The surface that this binder covers on its target, the ribonuclease VapC from Pseudonocardiaceae, is mostly helical. It mixes greasy patches with polar and charged side chains, and a neighbouring loop adds a further positive charge. VapC proteins are best known as the toxin halves of bacterial toxin-antitoxin pairs. The binder is a nanobody, a single antibody domain that reaches its target mainly through three loops, CDR1, CDR2 and CDR3. All structures and effects described here are computed by a structure prediction model, not measured, and real binding may turn out differently.

Target sequence: MIVVDAGVLIAHFDRTEVHHERATRLLLATGDEPLRMGALTMAEVLVGPCKTGTEDTVRRAMDQLGLQVVGLSSSQVAALAGLRATTGLPMPDCCSLLTAETYGAKLATFDDRLMRIAAVRAVHVLS

Starting binder sequence: DVQLVESGGGLVQPGGSLRLSCAASESISGIYNMAWYRQGPGEQRELVAVIFDSGSTAYADSVKGRFTISRDNAKNMVYLLMSNLRPEDTAVYYCNRLYEGPWGQGTQVTVSS

Computed backbone of the complex, before any changes:
Amino acid sequence: MIVVDAGVLIAHFDRTEVHHERATRLLLATGDEPLRMGALTMAEVLVGPCKTGTEDTVRRAMDQLGLQVVGLSSSQVAALAGLRATTGLPMPDCCSLLTAETYGAKLATFDDRLMRIAAVRAVHVLS
Amino acid sequence: DVQLVESGGGLVQPGGSLRLSCAASESISGIYNMAWYRQGPGEQRELVAVIFDSGSTAYADSVKGRFTISRDNAKNMVYLLMSNLRPEDTAVYYCNRLYEGPWGQGTQVTVSS
Repeated sequence: MIVVDAGVLIAHFDRTEVHHERATRLLLATGDEPLRMGALTMAEVLVGPCKTGTEDTVRRAMDQLGLQVVGLSSSQVAALAGLRATTGLPMPDCCSLLTAETYGAKLATFDDRLMRIAAVRAVHVLS
Repeated sequence: DVQLVESGGGLVQPGGSLRLSCAASESISGIYNMAWYRQGPGEQRELVAVIFDSGSTAYADSVKGRFTISRDNAKNMVYLLMSNLRPEDTAVYYCNRLYEGPWGQGTQVTVSS
């Protein structure tokens, strides 16, 4: 299982992004591993498309990737708050990291700070 | 919009080769990332290969080293050269601009002994 952060997914969808080809290669190299994204992370991805009425493009891309959105459970609220408090990461990044820890999943990110914090917490980073 | 027609599928033995073709109704040169997808029986459609507008390429690990995507922008053609084919490559293959719709009919590739 691979949890994908917003930066990787945005770069994959937007061919003008500096990491566009890197993101596409990363996602293709995942083979048959299930791709997941936290609900708050996906909301972050959808802000731009919502402004431009292009949400259908993101939905098609999710279907073609086999990317599924996972929600937070009420049992994870305290852990999420603790992660935000101790790391200072943006809340979507906290959700991605917590999701990866919960499922023993790999985390796909290009963010140096998220990579460093994930490594300290023994989460395998794909970059 | 752009219409894409896939062809070149067929029945082939394991270890064999096929070349798939994708004809575009309009110019695709320099503007689009083009992709091949495949869908096996009861499976979801999966991305197999991409050729970027830069001309560089990317492949799913399951096909890397065996499949080659290429394009001829003057002819509005995209190709997938498949070699050392395996039974698990059996699928309907689709060509499209990356993350665009709608889908064509595809071309059936069957690898069986």

Numbering runs straight along each chain as shown, not by an antibody scheme. In the starting model, the binder's CDR2 lies along the target helix that carries Glu21, Thr24, Arg25 and Leu28. Its Val50 and Phe52 rest against that helix, Ser54 and Ser56 hydrogen-bond to Glu21, and Asp53 forms a salt bridge with the target's Arg15. From CDR1, Asn33 hydrogen-bonds to the target's His20. From CDR3, Tyr99 reaches a second patch made of His12, Phe13, Ala61, Gln64 and Leu65. The starting design is the first current lead, and each variant below is compared with whichever design leads at that point.

What happens when the CDR3 tyrosine is exchanged for another aromatic residue, in Y99H? The change is predicted to be severely damaging, so the current lead stays as it is. Tyr99 hydrogen-bonds to the target's His12 and nestles among His12, Phe13, Ala61, Gln64 and Leu65. For His99 the model reaches no trustworthy placement, so there are no new contacts to compare. A likely reason is size: histidine keeps a ring, but a smaller one that may fill this patch less well.

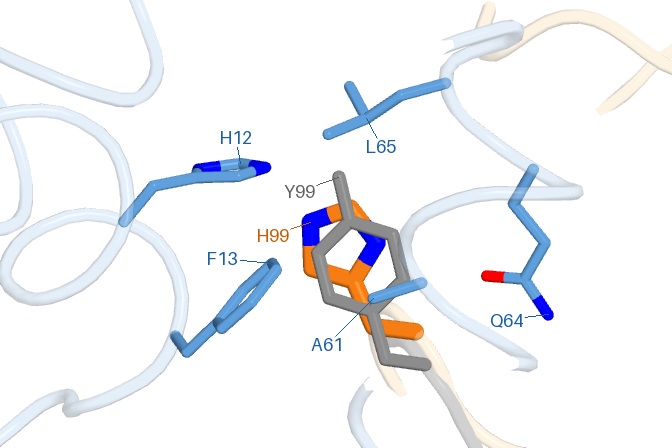
Close-up of Y99H laid onto the earlier design's pose, with the target's His12, Phe13, Ala61, Gln64 and Leu65; the old side chain is gray, the new one orange and the target's residues blue. Only one of the repeated predictions is pictured each time, with dashes for its possible hydrogen bonds; the discussion ignores those that don't recur across predictions.

How does CDR2 respond when its small alanine gains a negative charge, in A58D? This is expected to hurt badly, and the change is not kept. Ala58 sits against the target's Arg25, so an acid might look like a natural partner there. Yet the model finds no reliable arrangement for the variant. Perhaps the larger, polar side chain does not fit where alanine does, whatever its charge offers.

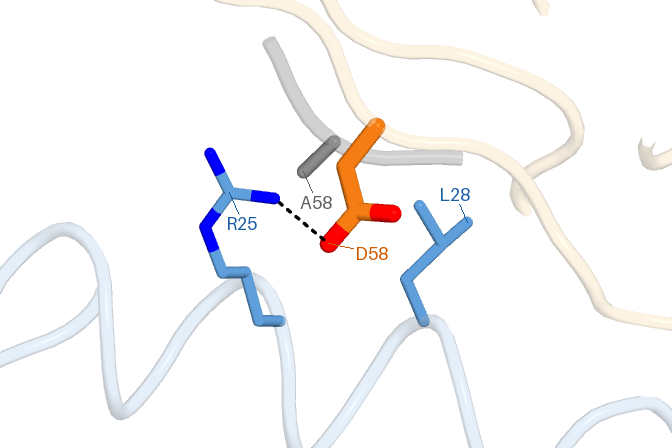
Close-up of A58D with the target's Arg25 and Leu28.

Can a small polar residue stand in for the valine at the start of CDR2, in V50S? The model expects a large loss, and the valine remains in the lead. Val50 rests on the target's Thr24, with Leu28 nearby. With serine in its place, no dependable pose emerges. Serine is smaller and more polar, so it probably offers less greasy surface to this part of the helix.

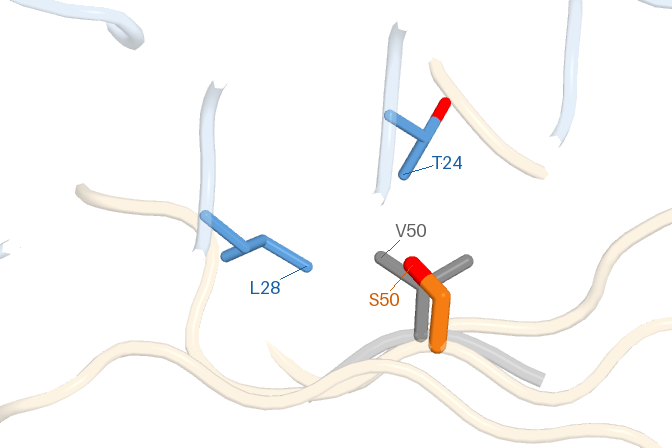
Close-up of V50S with the target's Thr24 and Leu28.

What does a negative charge do in CDR1, in N33E? It is predicted to be advantageous, and the variant becomes the current lead. Asn33 hydrogen-bonds to the target's His20, and Glu33 keeps that bond. Next door, the binder's Tyr32 now leans on the target's Arg15 and His20, while Ile31 gives up a backbone hydrogen bond to Arg15. The acid's charge plausibly suits a corner that holds a basic arginine and a histidine.

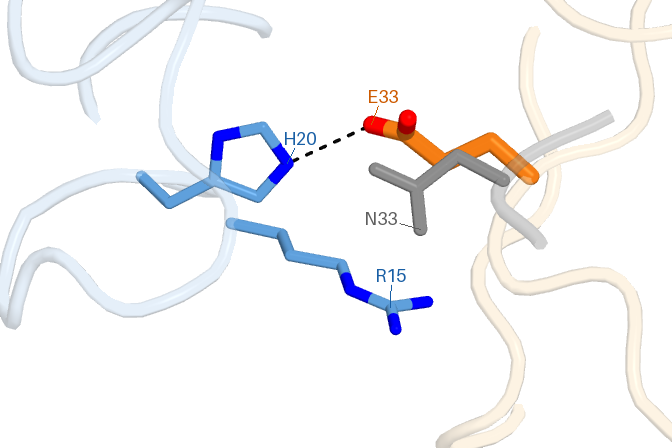
Close-up of N33E with the target's Arg15 and His20.

With Glu33 in the lead, what does a second new acid do, this time in CDR3, in L98D? The change is expected to hurt, and Leu98 is retained. Leu98 has no steady contact with the target, whereas Asp98 forms a salt bridge with Arg15. Glu33 also gains contact with Arg15 and His20, and Val50 with Thr24. Against that, Tyr32 loses its hold on Arg15 and His20, and Tyr37 loses a hydrogen bond to Gln64. The new charge pair may simply not repay what is displaced around it.

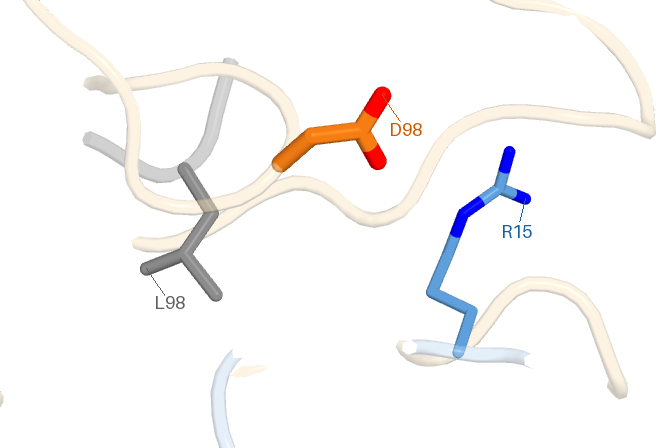
Close-up of L98D with the target's Arg15.

What if the threonine near the end of CDR2 becomes the most rigid of residues, in T57P? This is predicted to be advantageous, and Pro57 joins Glu33 in the current lead. Position 57 hydrogen-bonds to the target's Arg25 through its backbone, and proline preserves that bond. Ser56 switches its hydrogen bond from Glu21 to Arg25, Tyr32 lets go of His20, and the binder's Glu46 no longer sits close to the like-charged Asp32 of the target. Proline's stiffness may help to hold the loop in a suitable shape, though the contacts alone do not prove it.

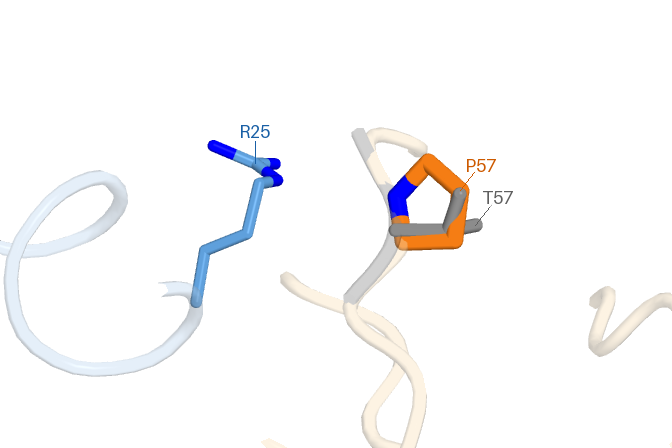
Close-up of T57P with the target's Arg25.

How much does the tyrosine at the edge of CDR2 matter, when it is cut down in Y59T? The variant is expected to hurt, so Tyr59 stays. Both tyrosine and threonine make only light contact with the target's Leu28 and Ala29. The differences lie elsewhere: Asp61 gains a backbone-to-backbone hydrogen bond with Leu28, while Glu100 in CDR3 loses its salt bridge with Arg60. Threonine is much smaller, and may cover this edge of the interface less well.

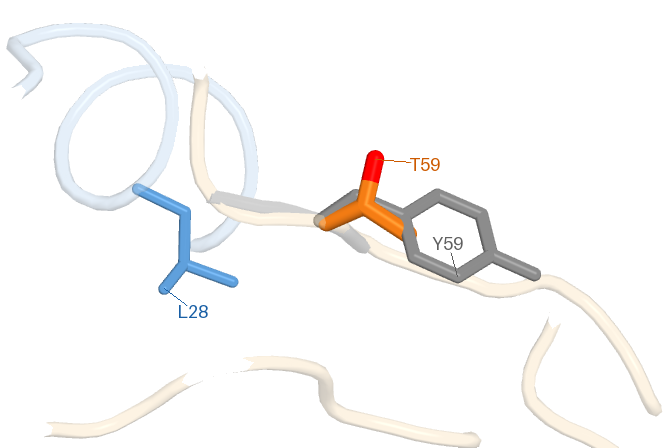
Close-up of Y59T with the target's Leu28.

Does the lead's new background, with Glu33 and Pro57, alter the response to A58D? The prediction is again strongly damaging, and Ala58 is kept. As before, alanine lies against the target's Arg25, and the model cannot place the aspartate version with any assurance. An opposite charge facing an arginine is evidently not enough here, which fits the idea that the larger polar side chain is poorly accommodated.

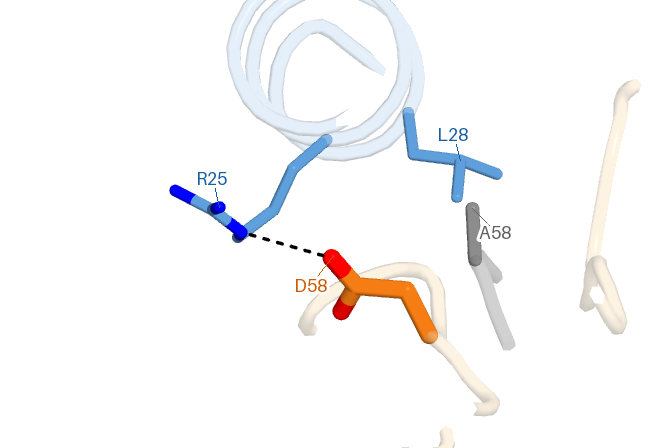
Close-up of A58D, tried on the later lead, with the target's Arg25 and Leu28.

What if position 59 takes a long, positively charged side chain instead, in Y59R? This change is predicted to be tolerated, with no real gain or loss, and the lead keeps its tyrosine. Arg59 grazes the target's Leu28 and Ala29 much as Tyr59 does. Elsewhere, Ala58 picks up contact with Thr24, and Tyr99 loses its contact with Leu65. Arginine is long, unlike threonine, so reach may matter more than an aromatic ring at this edge.

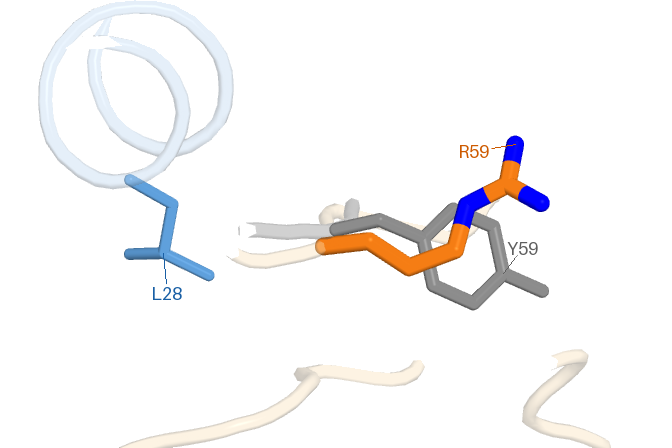
Close-up of Y59R with the target's Leu28.

Can a flexible, charged side chain do the work of the CDR3 tyrosine, in Y99K? It is expected to hurt greatly, and Tyr99 stays in place. In the lead, Tyr99 hydrogen-bonds to His12, touches His12, Ala61, Gln64 and Leu65, and adds a backbone hydrogen bond to Arg60. Lys99 is left with Phe13 alone. Glu33 gains contact with His20, Leu98 with His12 and Trp103 with Gln64, while Tyr37 loses its contact with Gln64. Lysine lacks the broad ring that seems to fill this patch.

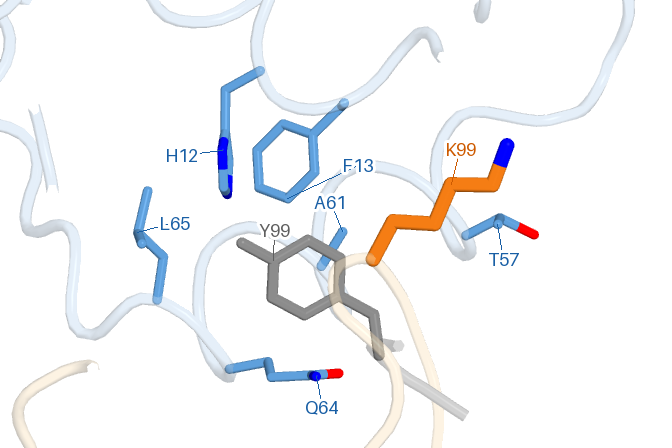
Close-up of Y99K with the target's His12, Phe13, Thr57, Ala61, Gln64 and Leu65.

How does CDR2 fare when a short serine becomes a long, positive lysine, in S54K? The variant is predicted to be damaging, and the lead is unchanged. Ser54 hydrogen-bonds to the target's Glu21, but Lys54 settles on no lasting contact, despite its opposite charge. Tyr32 partly compensates by reaching His20 and hydrogen-bonding to Glu21. Ser56 trades its side-chain hydrogen bond to Arg25 for a backbone one, and Pro57 loses its own backbone bond to Arg25. The long lysine probably cannot replace serine's compact fit.

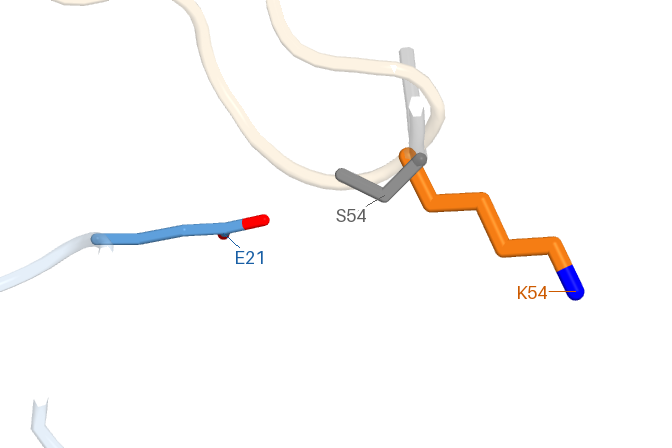
Close-up of S54K with the target's Glu21.

What does position 58 make of a large positive residue, in A58R? A heavy loss is expected, and alanine remains. Ala58 borders the target's Arg25, and no credible pose is found once arginine replaces it. Two positive charges could repel each other there, but aspartate has the opposite charge and fares just as badly. Added bulk and polarity, common to both changes, make the more economical explanation.

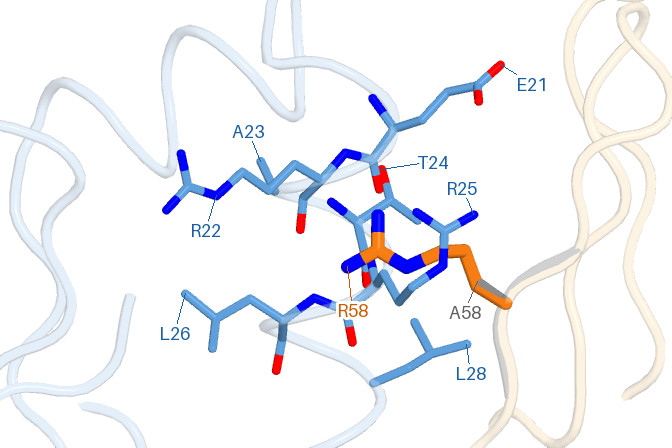
Close-up of A58R laid onto the earlier design's pose, with the target's Glu21, Arg22, Ala23, Thr24, Arg25, Leu26 and Leu28.

What follows when the CDR2 phenylalanine becomes a smaller, more polar ring, in F52H? This is expected to help, and His52 enters the current lead beside Glu33 and Pro57. Phe52 touches the target's His20, Glu21 and Thr24, while His52 keeps only the last two. Val50 and Ala58 both gain contact with Thr24, whereas Pro57 loses its backbone hydrogen bond to Arg25 and Tyr99 its contact with Leu65. A polar ring may simply be more at ease beside the charged Glu21.

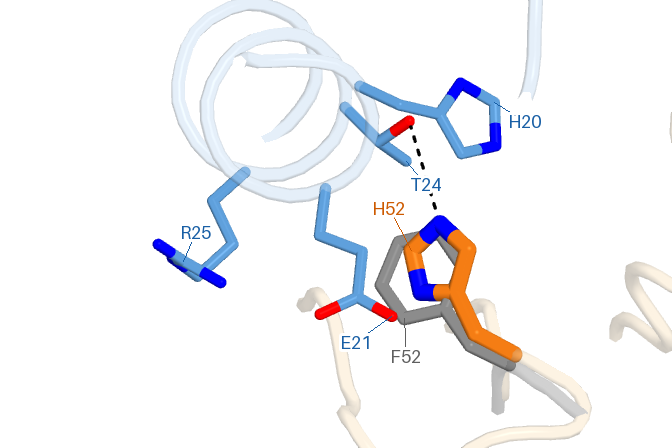
Close-up of F52H with the target's His20, Glu21, Thr24 and Arg25.

Does it matter which acid sits at the tip of CDR2, in D53E? The change is predicted to be tolerated, with almost no difference, and aspartate is retained. Asp53 bridges to the target's Arg15 in the starting model, but in the present lead it holds no steady contact, and neither does Glu53. The two residues share the same charge and differ by only a little length, which fits so quiet a result.

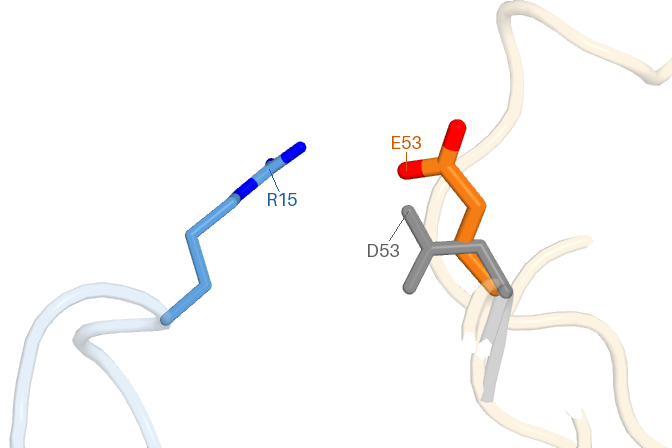
Close-up of D53E with the target's Arg15.

How does the lead, now carrying Glu33, Pro57 and His52, take L98D? It is expected to hurt severely, more so than in the earlier background, and Leu98 is kept. Leu98 only brushes the target's His12. This time the model gives no convincing pose for Asp98, so the salt bridge seen before cannot be counted on. A greasy residue may be preferred here, although the slight contact with His12 does not explain so large a loss.

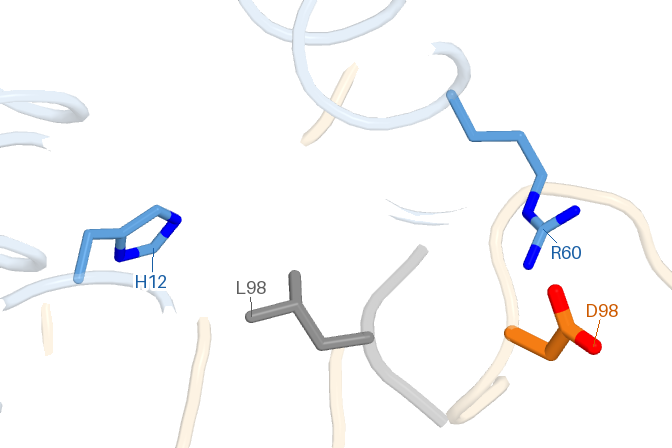
Close-up of L98D laid onto the earlier design's pose, with the target's His12 and Arg60.

Proline can sit at position 57, but what does it do two residues along, in Y59P? The effect is predicted to be strongly damaging, and Tyr59 remains. The tyrosine has only a light touch on Leu28 and Ala29, and the proline variant yields no reliable pose at all. Since so little direct contact is at stake, the likelier cause is proline's rigid ring, which limits the shapes the binder's backbone can adopt.

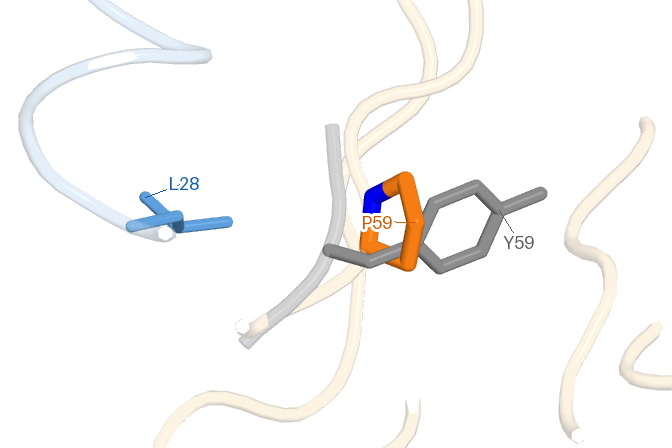
Close-up of Y59P laid onto the earlier design's pose, with the target's Leu28.

And what of a long, greasy, uncharged side chain at the same place, in Y59M? It is predicted to be tolerated, neither better nor worse to any clear degree, and the lead stands. Met59 skims Leu28 and Ala29 just as Tyr59 does, and no other contact shifts. Together with arginine's similar result, this suggests that a long side chain is acceptable here whether or not it is aromatic or charged.

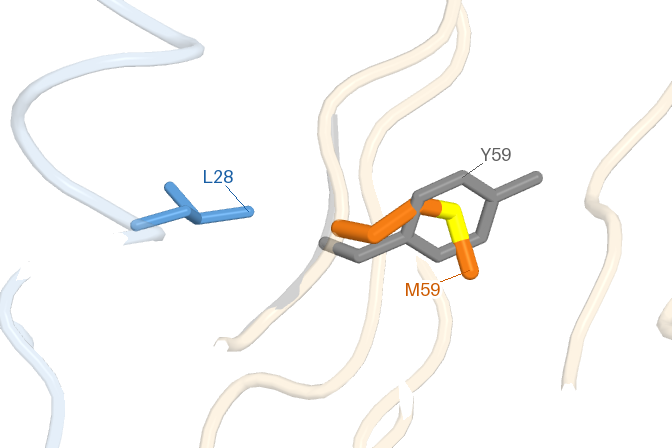
Close-up of Y59M with the target's Leu28.

Can position 58 accept a polar residue that has no charge, in A58N? The model expects a large loss, and the change is not adopted. On paper the contacts improve: Ala58 touches Thr24 and Arg25, while Asn58 touches both and also hydrogen-bonds to the backbone of the target's Glu21. The listed contacts therefore do not explain the outcome. Asparagine does share extra size and polarity with the aspartate and arginine that also fare badly here.

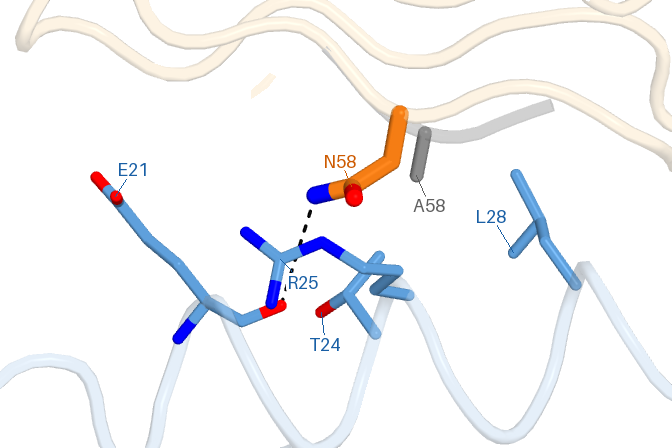
Close-up of A58N with the target's Glu21, Thr24, Arg25 and Leu28.

What if the CDR3 tyrosine gives way to a long, greasy residue without a ring, in Y99M? This is expected to hurt very badly, and tyrosine keeps its place. Tyr99 hydrogen-bonds to His12, lies against His12, Phe13, Ala61 and Gln64, and makes a backbone hydrogen bond to Arg60. The model offers no firm pose for Met99. Methionine has neither the ring nor the hydroxyl group, so it probably cannot match tyrosine's mix of greasy and polar contact.

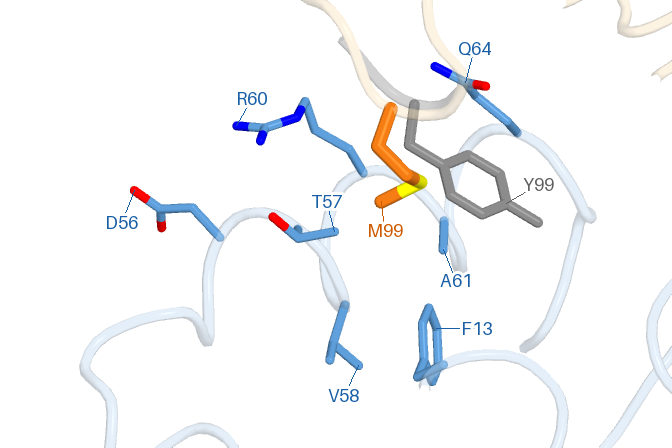
Close-up of Y99M laid onto the earlier design's pose, with the target's Phe13, Asp56, Thr57, Val58, Arg60, Ala61 and Gln64.

Which design leads at the end? It is the one that combines N33E, T57P and F52H, and it is predicted to be far better than the starting design, with a confidently modelled interface.

Final binder sequence: DVQLVESGGGLVQPGGSLRLSCAASESISGIYEMAWYRQGPGEQRELVAVIHDSGSPAYADSVKGRFTISRDNAKNMVYLLMSNLRPEDTAVYYCNRLYEGPWGQGTQVTVSS

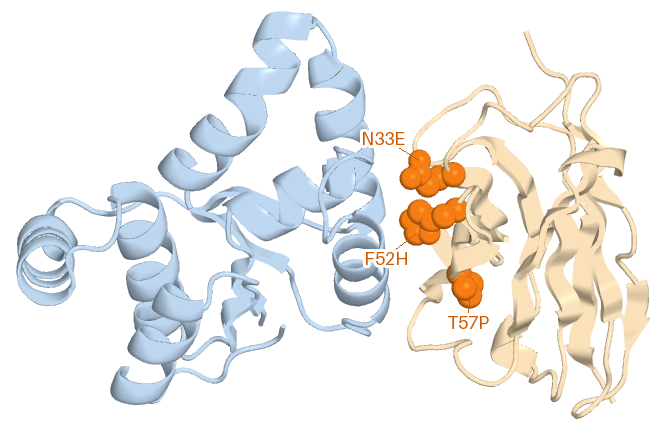
The whole final complex, with the target in pale blue, the binder in pale orange and the side chains that differ from the start as orange spheres.

So what does this target want from a binder? The predictions favor a tyrosine at position 99, set among His12, Phe13, Ala61 and Gln64: histidine, lysine and methionine all cost a great deal, so neither a ring nor length is sufficient alone. They favor a small alanine at 58, beside Thr24 and Arg25, where aspartate, arginine and asparagine all do badly. They also favor a greasy valine at 50, against Thr24 and Leu28, over serine.

Around these anchors, the predictions favor an acid at 33, near His20 and Arg15, and a polar ring at 52, beside Glu21 and Thr24. A short serine at 54, bonded to Glu21, is preferred to lysine. Proline is favored over threonine at 57, perhaps for its stiffness, but it is best avoided at 59, where tyrosine, arginine and methionine are about equal and threonine is worse. Either acid suits position 53.

One caution concerns charge. Placing an acid near an arginine is not a dependable recipe here: aspartate is predicted to be damaging at 98 even when it bridges to Arg15, and at 58 despite Arg25 close by. The predictions reward a charge where the surrounding contacts can accommodate it, and penalize one that disturbs a close fit.